# Designing a minibinder against the Rpn6 N-terminal domain

The target is an Arachis protein containing the N-terminal domain of Rpn6, a regulatory subunit of the 26S proteasome. Its binding site is mostly helical, mixing hydrophobic and charged side chains. The binder has 87 residues and meets the site with two helices.

Target sequence: MDLSFSCPAAKIPRTSALQIALCKEMVVEVRLAALLTENKEFSEALTLLSSSVKEVRRLDDKLLLVDIELLESKLHFSLRNLPKAKVALTAARTAANAIYVPPAQQGAIDLQSGLLHAEEKD

Starting binder: GISKKEFLRKNGKLIKKADKLFEKLTEVEEEIAELAEEEPDDEEEEEEIQAEIRAKIAEMISLIREMRKIRKKLRKLQKEYKKQKKQ

Here is the predicted structure of the unmutated complex.
Amino acid sequence: MDLSFSCPAAKIPRTSALQIALCKEMVVEVRLAALLTENKEFSEALTLLSSSVKEVRRLDDKLLLVDIELLESKLHFSLRNLPKAKVALTAARTAANAIYVPPAQQGAIDLQSGLLHAEEKD
Amino acid sequence: GISKKEFLRKNGKLIKKADKLFEKLTEVEEEIAELAEEEPDDEEEEEEIQAEIRAKIAEMISLIREMRKIRKKLRKLQKEYKKQKKQ
Repeated sequence: MDLSFSCPAAKIPRTSALQIALCKEMVVEVRLAALLTENKEFSEALTLLSSSVKEVRRLDDKLLLVDIELLESKLHFSLRNLPKAKVALTAARTAANAIYVPPAQQGAIDLQSGLLHAEEKD
Repeated sequence: GISKKEFLRKNGKLIKKADKLFEKLTEVEEEIAELAEEEPDDEEEEEEIQAEIRAKIAEMISLIREMRKIRKKLRKLQKEYKKQKKQ
């Protein structure tokens, strides 16, 4: 399978080879974190993402940042850390408001928000 | 200090290393996808598939650690060169 990642940094003219390599690495790290999440390795996934978040912010890749922060929110939710889940969701929404996100991604943000709201009422 | 020629050489060497690791990472990820699509006939075959997936996840983690080392070297190299250039 050709991993033709749609890397936003690669779409910017005159983007350096270093930035492209970092963007590719971040996408793979997010996908691995998602795979770890499917295998219920929540703490390992969070450890991987904590470094990835810092690098994605340095790249100013808001589309990828939405993906990462939303995944972080889901992971903290799974670990029953509602305050951190809310912080991550807020970061995802803030990044999403700065750009156009696909409707499916906006829906995922809204779904997570609803889950957090429902859990707080308990 | 580091010259422009030496910077370009070191930077290019590290990028080539990162690209090679990325190619291996994508290869391993594809292998996991293929394993995940298999339909095991019994519990023994399912466990064999899952064990192989776990082993490949560990391989991906190791490759990512190597990529992170290269990323740190690249950032340090770029920072040193920019500092020199602005003096």

All structures and outcomes here come from computation, not from measurement. Each variant is compared with the template, meaning the best design so far, and built from it.

## The acidic patch and its surroundings

Q: What happens to predicted binding when the binder carries R71Q?

A: It probably deteriorates. Binder R71, on helix 2, rests against target L22 and forms a salt bridge with target E25. Glutamine is shorter and uncharged, and the variant has no reliable modelled placement, which suggests that the arginine's charge or reach matters. The starting design remains the template.

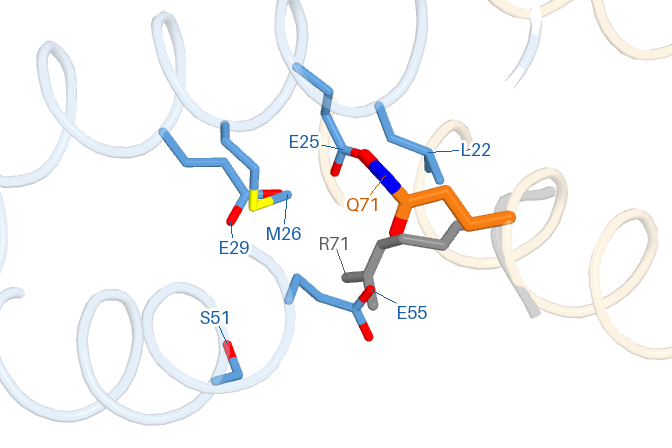
R71Q near target L22, E25 and E29, with the old side chain gray, the new one orange and target residues blue. Only one of the repeated predictions is pictured each time, with dashes for its possible hydrogen bonds; only those that persist from model to model count as bonds in the text.

Q: If the binder carried E30I, would its predicted binding get stronger?

A: No, it would stay about the same. Neither glutamate nor isoleucine at this helix 1 position keeps a consistent contact with the target, so the added hydrophobic surface apparently has no partner. E30 stays.

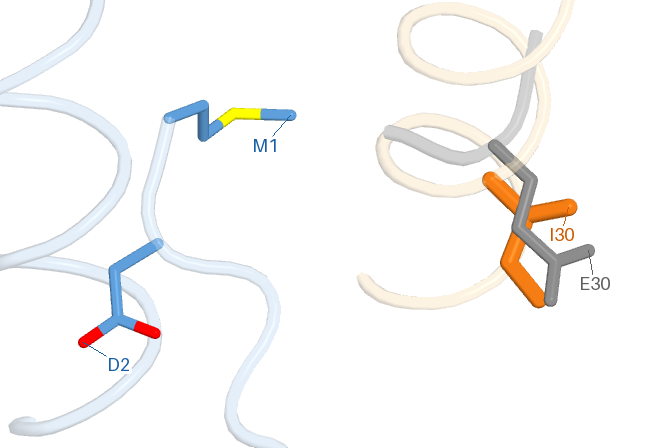
E30I with target M1 and D2.

Q: Is F22Y+I61R+R68K an upgrade or a downgrade in predicted binding?

A: An upgrade, and it becomes the template. On helix 1, Y22 lies against target K24 and V28, as the phenylalanine did. On helix 2, I61 only grazed target L32 and E44, whereas R61 forms salt bridges with target E41 and E44. Binder K68 preserves the salt bridge to target E29 and also leans on target E25. The new charge pairs are a plausible explanation, but no substitution is tested alone.

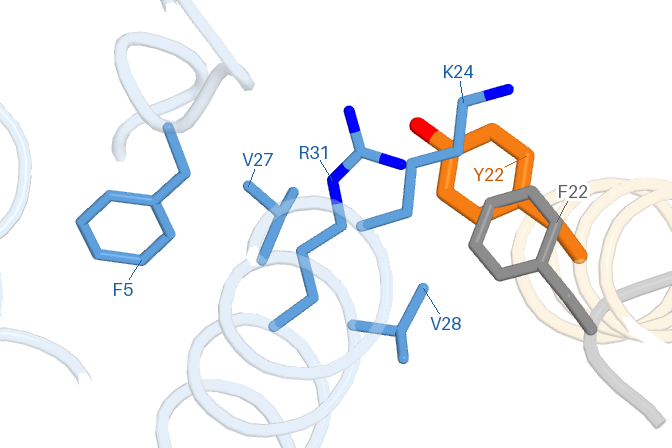
F22Y with target F5, K24, V27, V28 and R31.

Q: Does M67E+R75E+Q78L gain or lose predicted affinity relative to the template?

A: It loses a great deal and is set aside. Along the template's helix 2, M67 contacts target E25 and V28, R75 pairs with target E55, and Q78 touches target L18. The variant cannot be placed with confidence. Both new glutamates would face acidic residues, so repulsion is a reasonable guess, though the three effects cannot be separated.

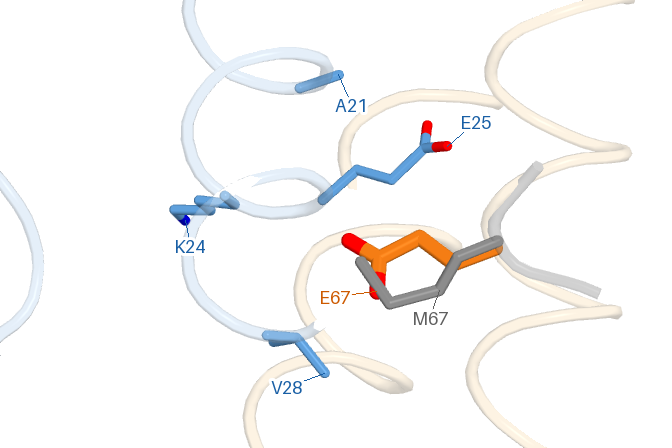
M67E with target A21, K24, E25 and V28.

## Along the target's hydrophobic stripe

Q: What does M60L do to predicted binding?

A: It weakens it, so M60 stays. This helix 2 methionine nestles against target L32 and L35, while the leucine variant finds no dependable pose. Both side chains are hydrophobic, so shape may be the issue: a flexible, unbranched chain could fit where a branched one cannot.

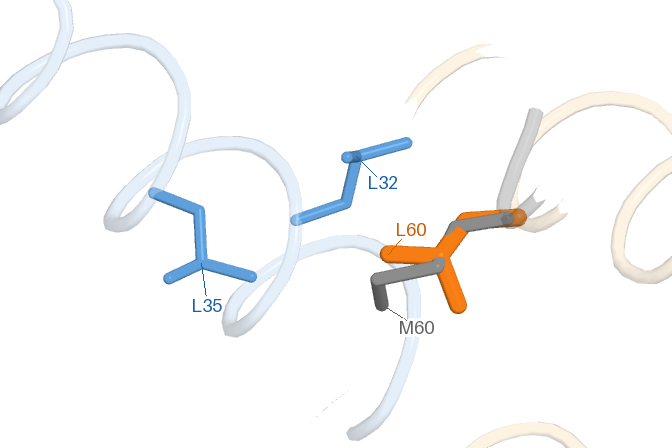
M60L with target L32 and L35.

Q: True or false: Y22E+R71Y+R75W is predicted to outperform the template.

A: False, it falls far behind and is dropped. The binder gives up the ring that covers target K24 and V28, along with the arginines that pair with target E25 and E55. No trustworthy pose remains. The loss agrees with R71Q, but any of these substitutions could contribute.

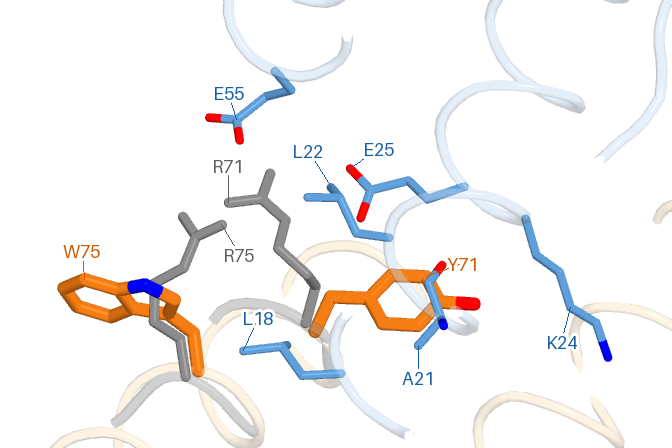
R71Y and R75W, with the variant laid onto the earlier design's pose, near target L18, A21, L22, K24, E25 and E55.

Q: What happens to predicted binding with N11H+I15K+Q78M?

A: It probably deteriorates sharply, and the template stands. On helix 1, N11 brushes target A17 and I15 sits against it, while Q78 on helix 2 meets target L18. The variant's placement is uncertain. Lysine may suit this small nonpolar patch poorly, although its effect is not isolated.

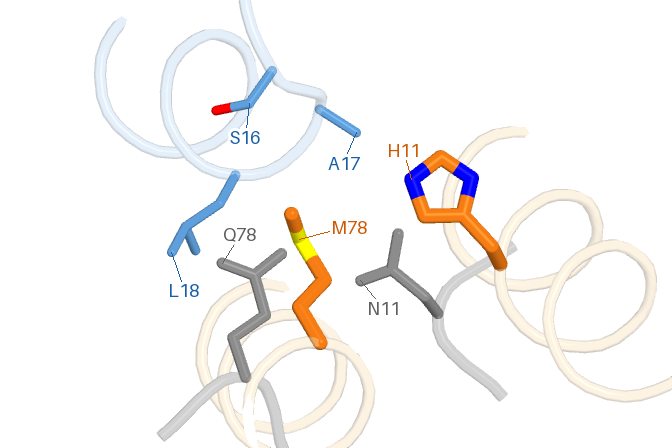
Q78M and N11H with target S16, A17 and L18.

Q: If the binder carried M67D, would its predicted binding get stronger?

A: No, it would weaken greatly, so M67 stays. Methionine lies across target E25 and V28, and with aspartate there is no convincing pose. A short acid probably loses the hydrophobic contact and repels target E25. The earlier variant containing M67E fits that reading, and here a single substitution is enough.

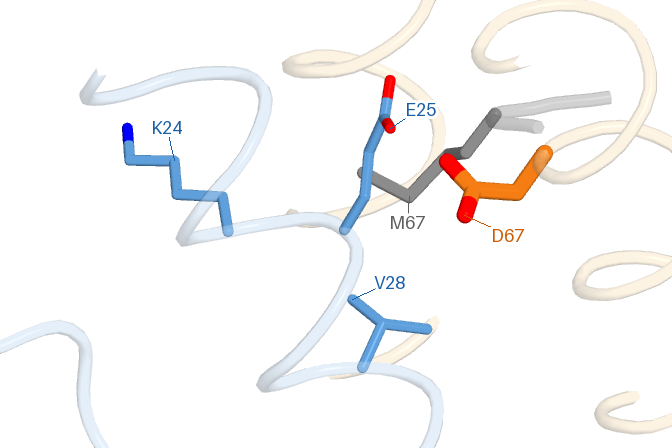
M67D with target K24, E25 and V28.

Q: Is I15V+D19H+Q78V an upgrade or a downgrade in predicted binding?

A: A large downgrade, which is not kept. In the template, I15 touches target A17, D19 on helix 1 forms a salt bridge with target K24, and Q78 touches target L18. The variant shortens the side chains at 15 and 78 and removes the acid. Any of these might explain why it has no well-defined pose.

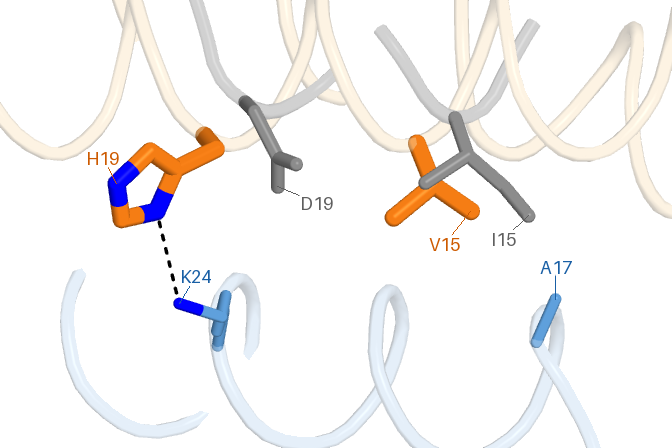
I15V and D19H with target A17 and K24.

## Charge pairs and the edges of the site

Q: Does I15F+K68E+R71Q gain or lose predicted affinity?

A: It loses heavily, with no reliable placement, and is discarded. Binder K68 and R71 pair with target E29 and E25, respectively. The variant reverses one charge, removes the other and enlarges the side chain facing target A17. R71Q is unfavorable alone, and an acid at 68 plausibly adds repulsion, though I15F may also contribute.

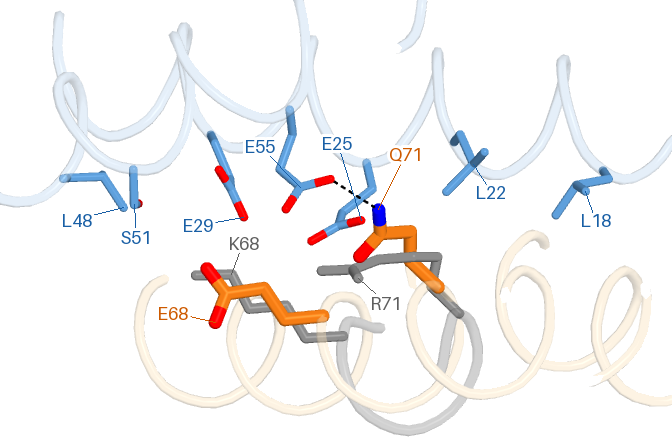
R71Q and K68E with target L18, L22, E25, E29, L48, S51 and E55.

Q: What does I32Q+R54L+R61L do to predicted binding?

A: It weakens it severely, and the template is unchanged. Binder I32, on helix 1, presses against target L35. On helix 2, R54 skims target N39 and R61 bridges to target E41 and E44. The variant has no secure pose, perhaps because it puts a polar group against a leucine and a hydrophobic one against two acids.

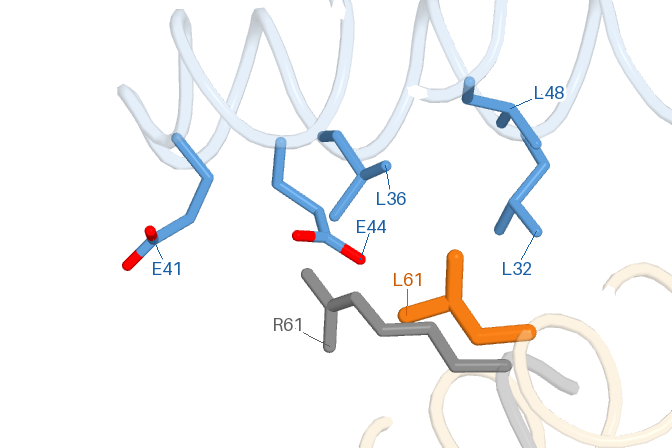
R61L with target L32, L36, E41, E44 and L48.

Q: True or false: L74K is predicted to outperform the template.

A: False, it does far worse, so L74 stays. This helix 2 leucine only lightly touches target L18 and A21, yet the lysine variant cannot be positioned with confidence. Such faint contacts do not explain so large a loss. A charge in nonpolar surroundings, or disturbed packing within the binder, might be responsible.

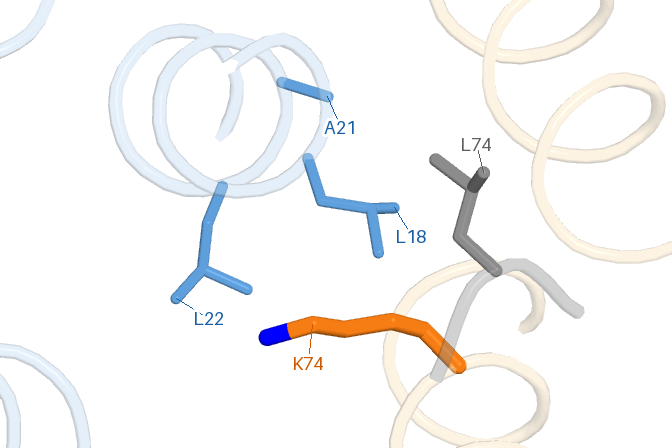
L74K with target L18, A21 and L22.

## Around the two ends of the interface

Q: What happens to predicted binding when the binder carries I57L?

A: It probably improves, and this variant becomes the template. In the previous template, I57 on helix 2 contacts target N39, whereas L57 reaches target L35, L36 and N39. Leucine branches farther from the backbone than isoleucine, which may let it fit better against the two target leucines.

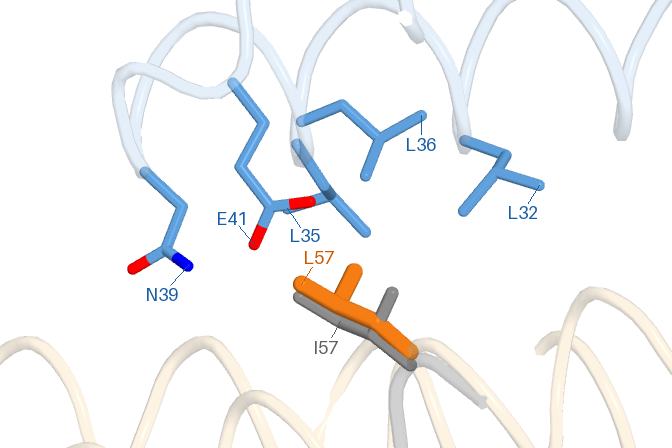
I57L with target L32, L35, L36, N39 and E41.

Q: If the binder carried D19Y, would its predicted binding get stronger?

A: No, it would weaken greatly, and D19 stays. Tyrosine settles against target I20 and K24, and binder L74 gains contact with target L18, but the salt bridge to K24 disappears. The extra packing apparently cannot replace that charge pair. The earlier variant containing D19H also lacks the acid and also fares badly.

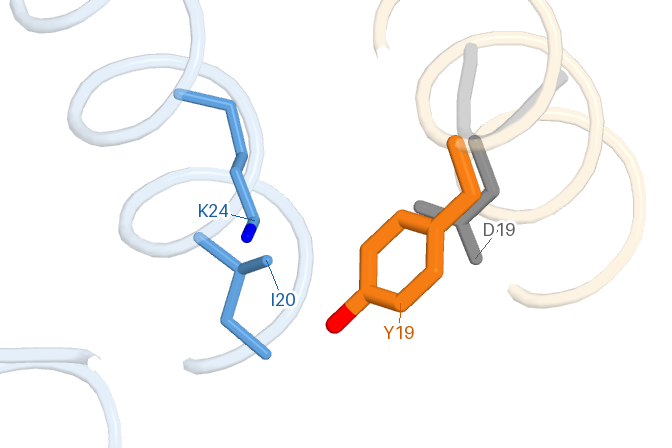
D19Y with target I20 and K24.

Q: Is L25D an upgrade or a downgrade in predicted binding?

A: Neither; it is a sideways move and is not adopted. Binder L25, on helix 1, contacts target V28, while D25 meets target L35 in a different pose. Because the binder shifts, the tie does not show that aspartate does the leucine's job.

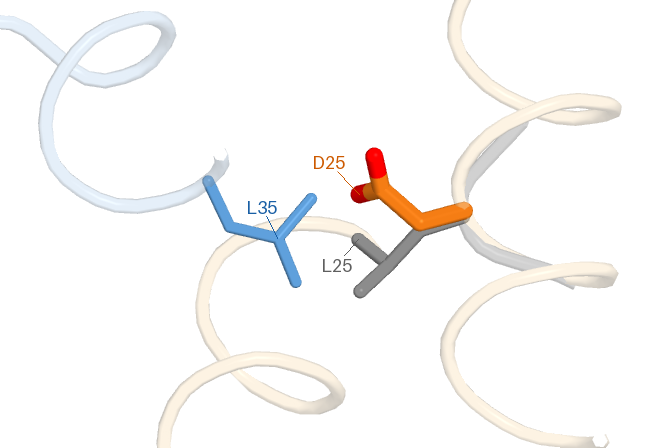
L25D near target L35, with the old binder laid onto the new pose.

Q: Does R75K gain or lose predicted affinity?

A: Neither, so R75 is retained. In the current template, the arginine lies against target L18 rather than pairing with target E55, and lysine makes the same contact. Either long, basic side chain seems adequate.

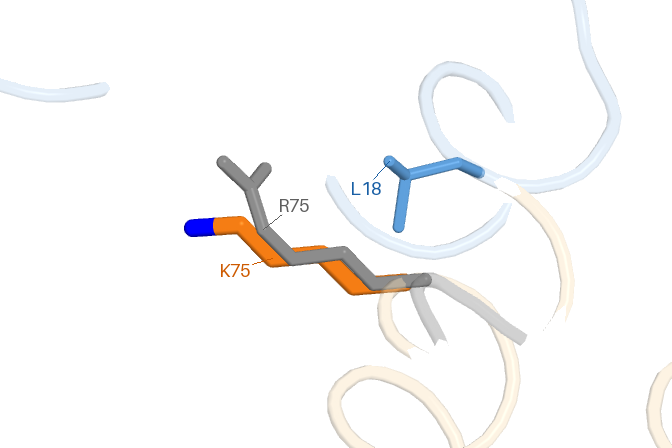
R75K with target L18.

Q: What does A36M do to predicted binding?

A: It strengthens it, giving a new template. Binder A36, on helix 1, has no lasting contact with the target, but methionine extends to target L35, E38 and N39. Binder Q50 also gains a hydrogen bond to target N39. The longer side chain probably fills unused space at the edge of the site.

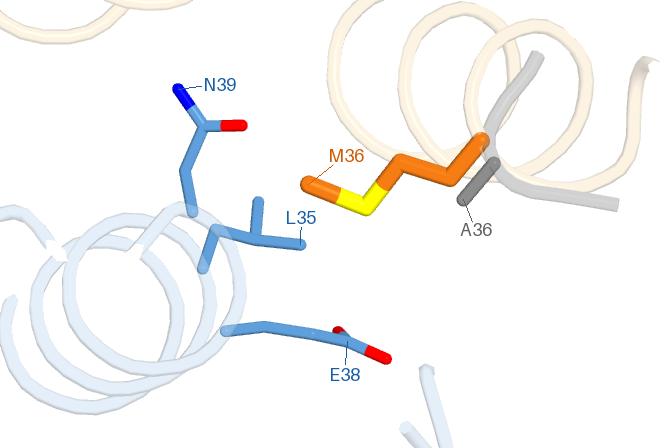
A36M with target L35, E38 and N39.

Q: True or false: N11E is predicted to outperform the template.

A: False, the two tie, and N11 stays. Glutamate makes fuller contact with target A17 than asparagine does, but alanine offers no partner for its charge, which may be why nothing is gained.

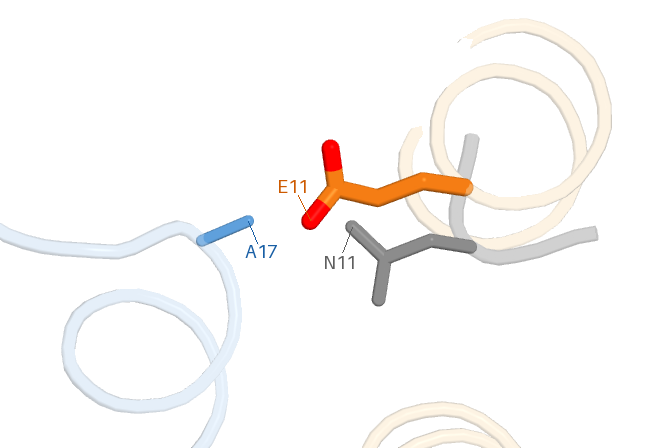
N11E with target A17.

Q: What happens to predicted binding with L25D+E37A+Q78E?

A: It probably stays level, and the template is kept. Binder D25 now contacts target V28, as leucine does. Position 37 has no regular contact in either form, and E78 grazes target L18, where Q78 grazed both S16 and L18. Binder N11, I15 and Y22 gain contacts with target A17, I20 and V27, respectively, while binder L57 loses target L36. These shifts may offset one another.

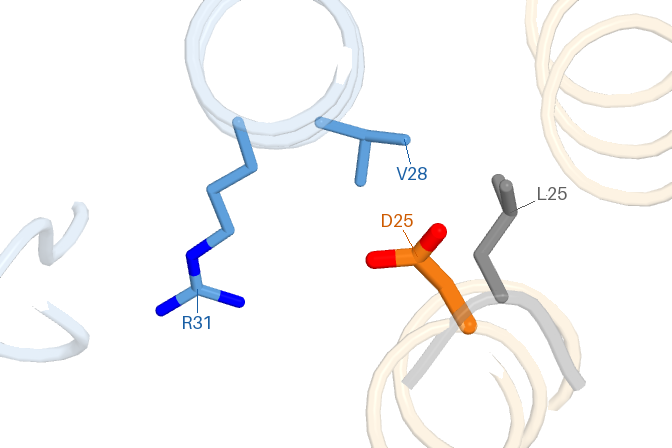
L25D with target V28 and R31.

## The complex as a whole

The best design carries F22Y+A36M+I57L+I61R+R68K. Its predicted binding is far better than the starting design's, and its interface is modelled with confidence.

Final binder: GISKKEFLRKNGKLIKKADKLYEKLTEVEEEIAELMEEEPDDEEEEEEIQAEIRAKLAEMRSLIREMKKIRKKLRKLQKEYKKQKKQ

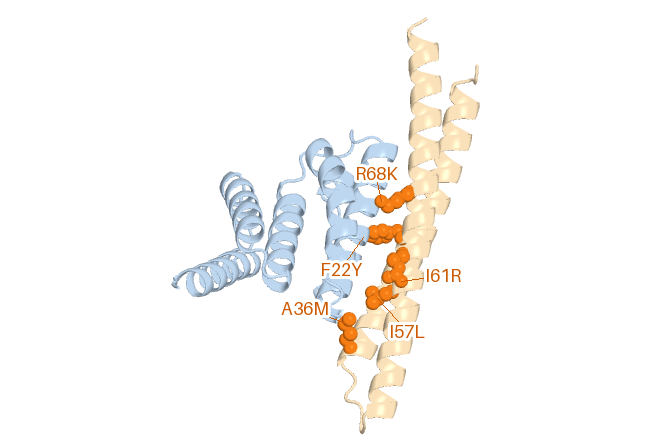
The final complex, with the target pale blue, the binder pale orange and side chains that differ from the start as orange spheres.

## What this target asks of a binder

The predictions favor hydrophobic side chains along target V28, L32, L35 and L36. Single substitutions support methionine at binder positions 36, 60 and 67, and leucine at 57 and 74. Shape seems to count, since leucine beats isoleucine at 57 but trails methionine at 60. Binder I15, Y22, I32 and I64 also pack against the target, though none is tested alone.

Around that stripe, the predictions favor complementary charges. Binder R71 pairs with target E25 and binder D19 with target K24, and each is supported by a single substitution. In the final model, binder K68, R61 and R54 also pair with target E29, E44 and E41, respectively. Binder positions 11, 25, 30 and 75 tolerate the single changes tried, although L25D can shift the pose.

The predictions argue against an acid at binder 67, and less directly at 68, against lysine at 74, and against trading the salt bridges at 19 and 71 for neutral side chains, even when the replacement adds contacts.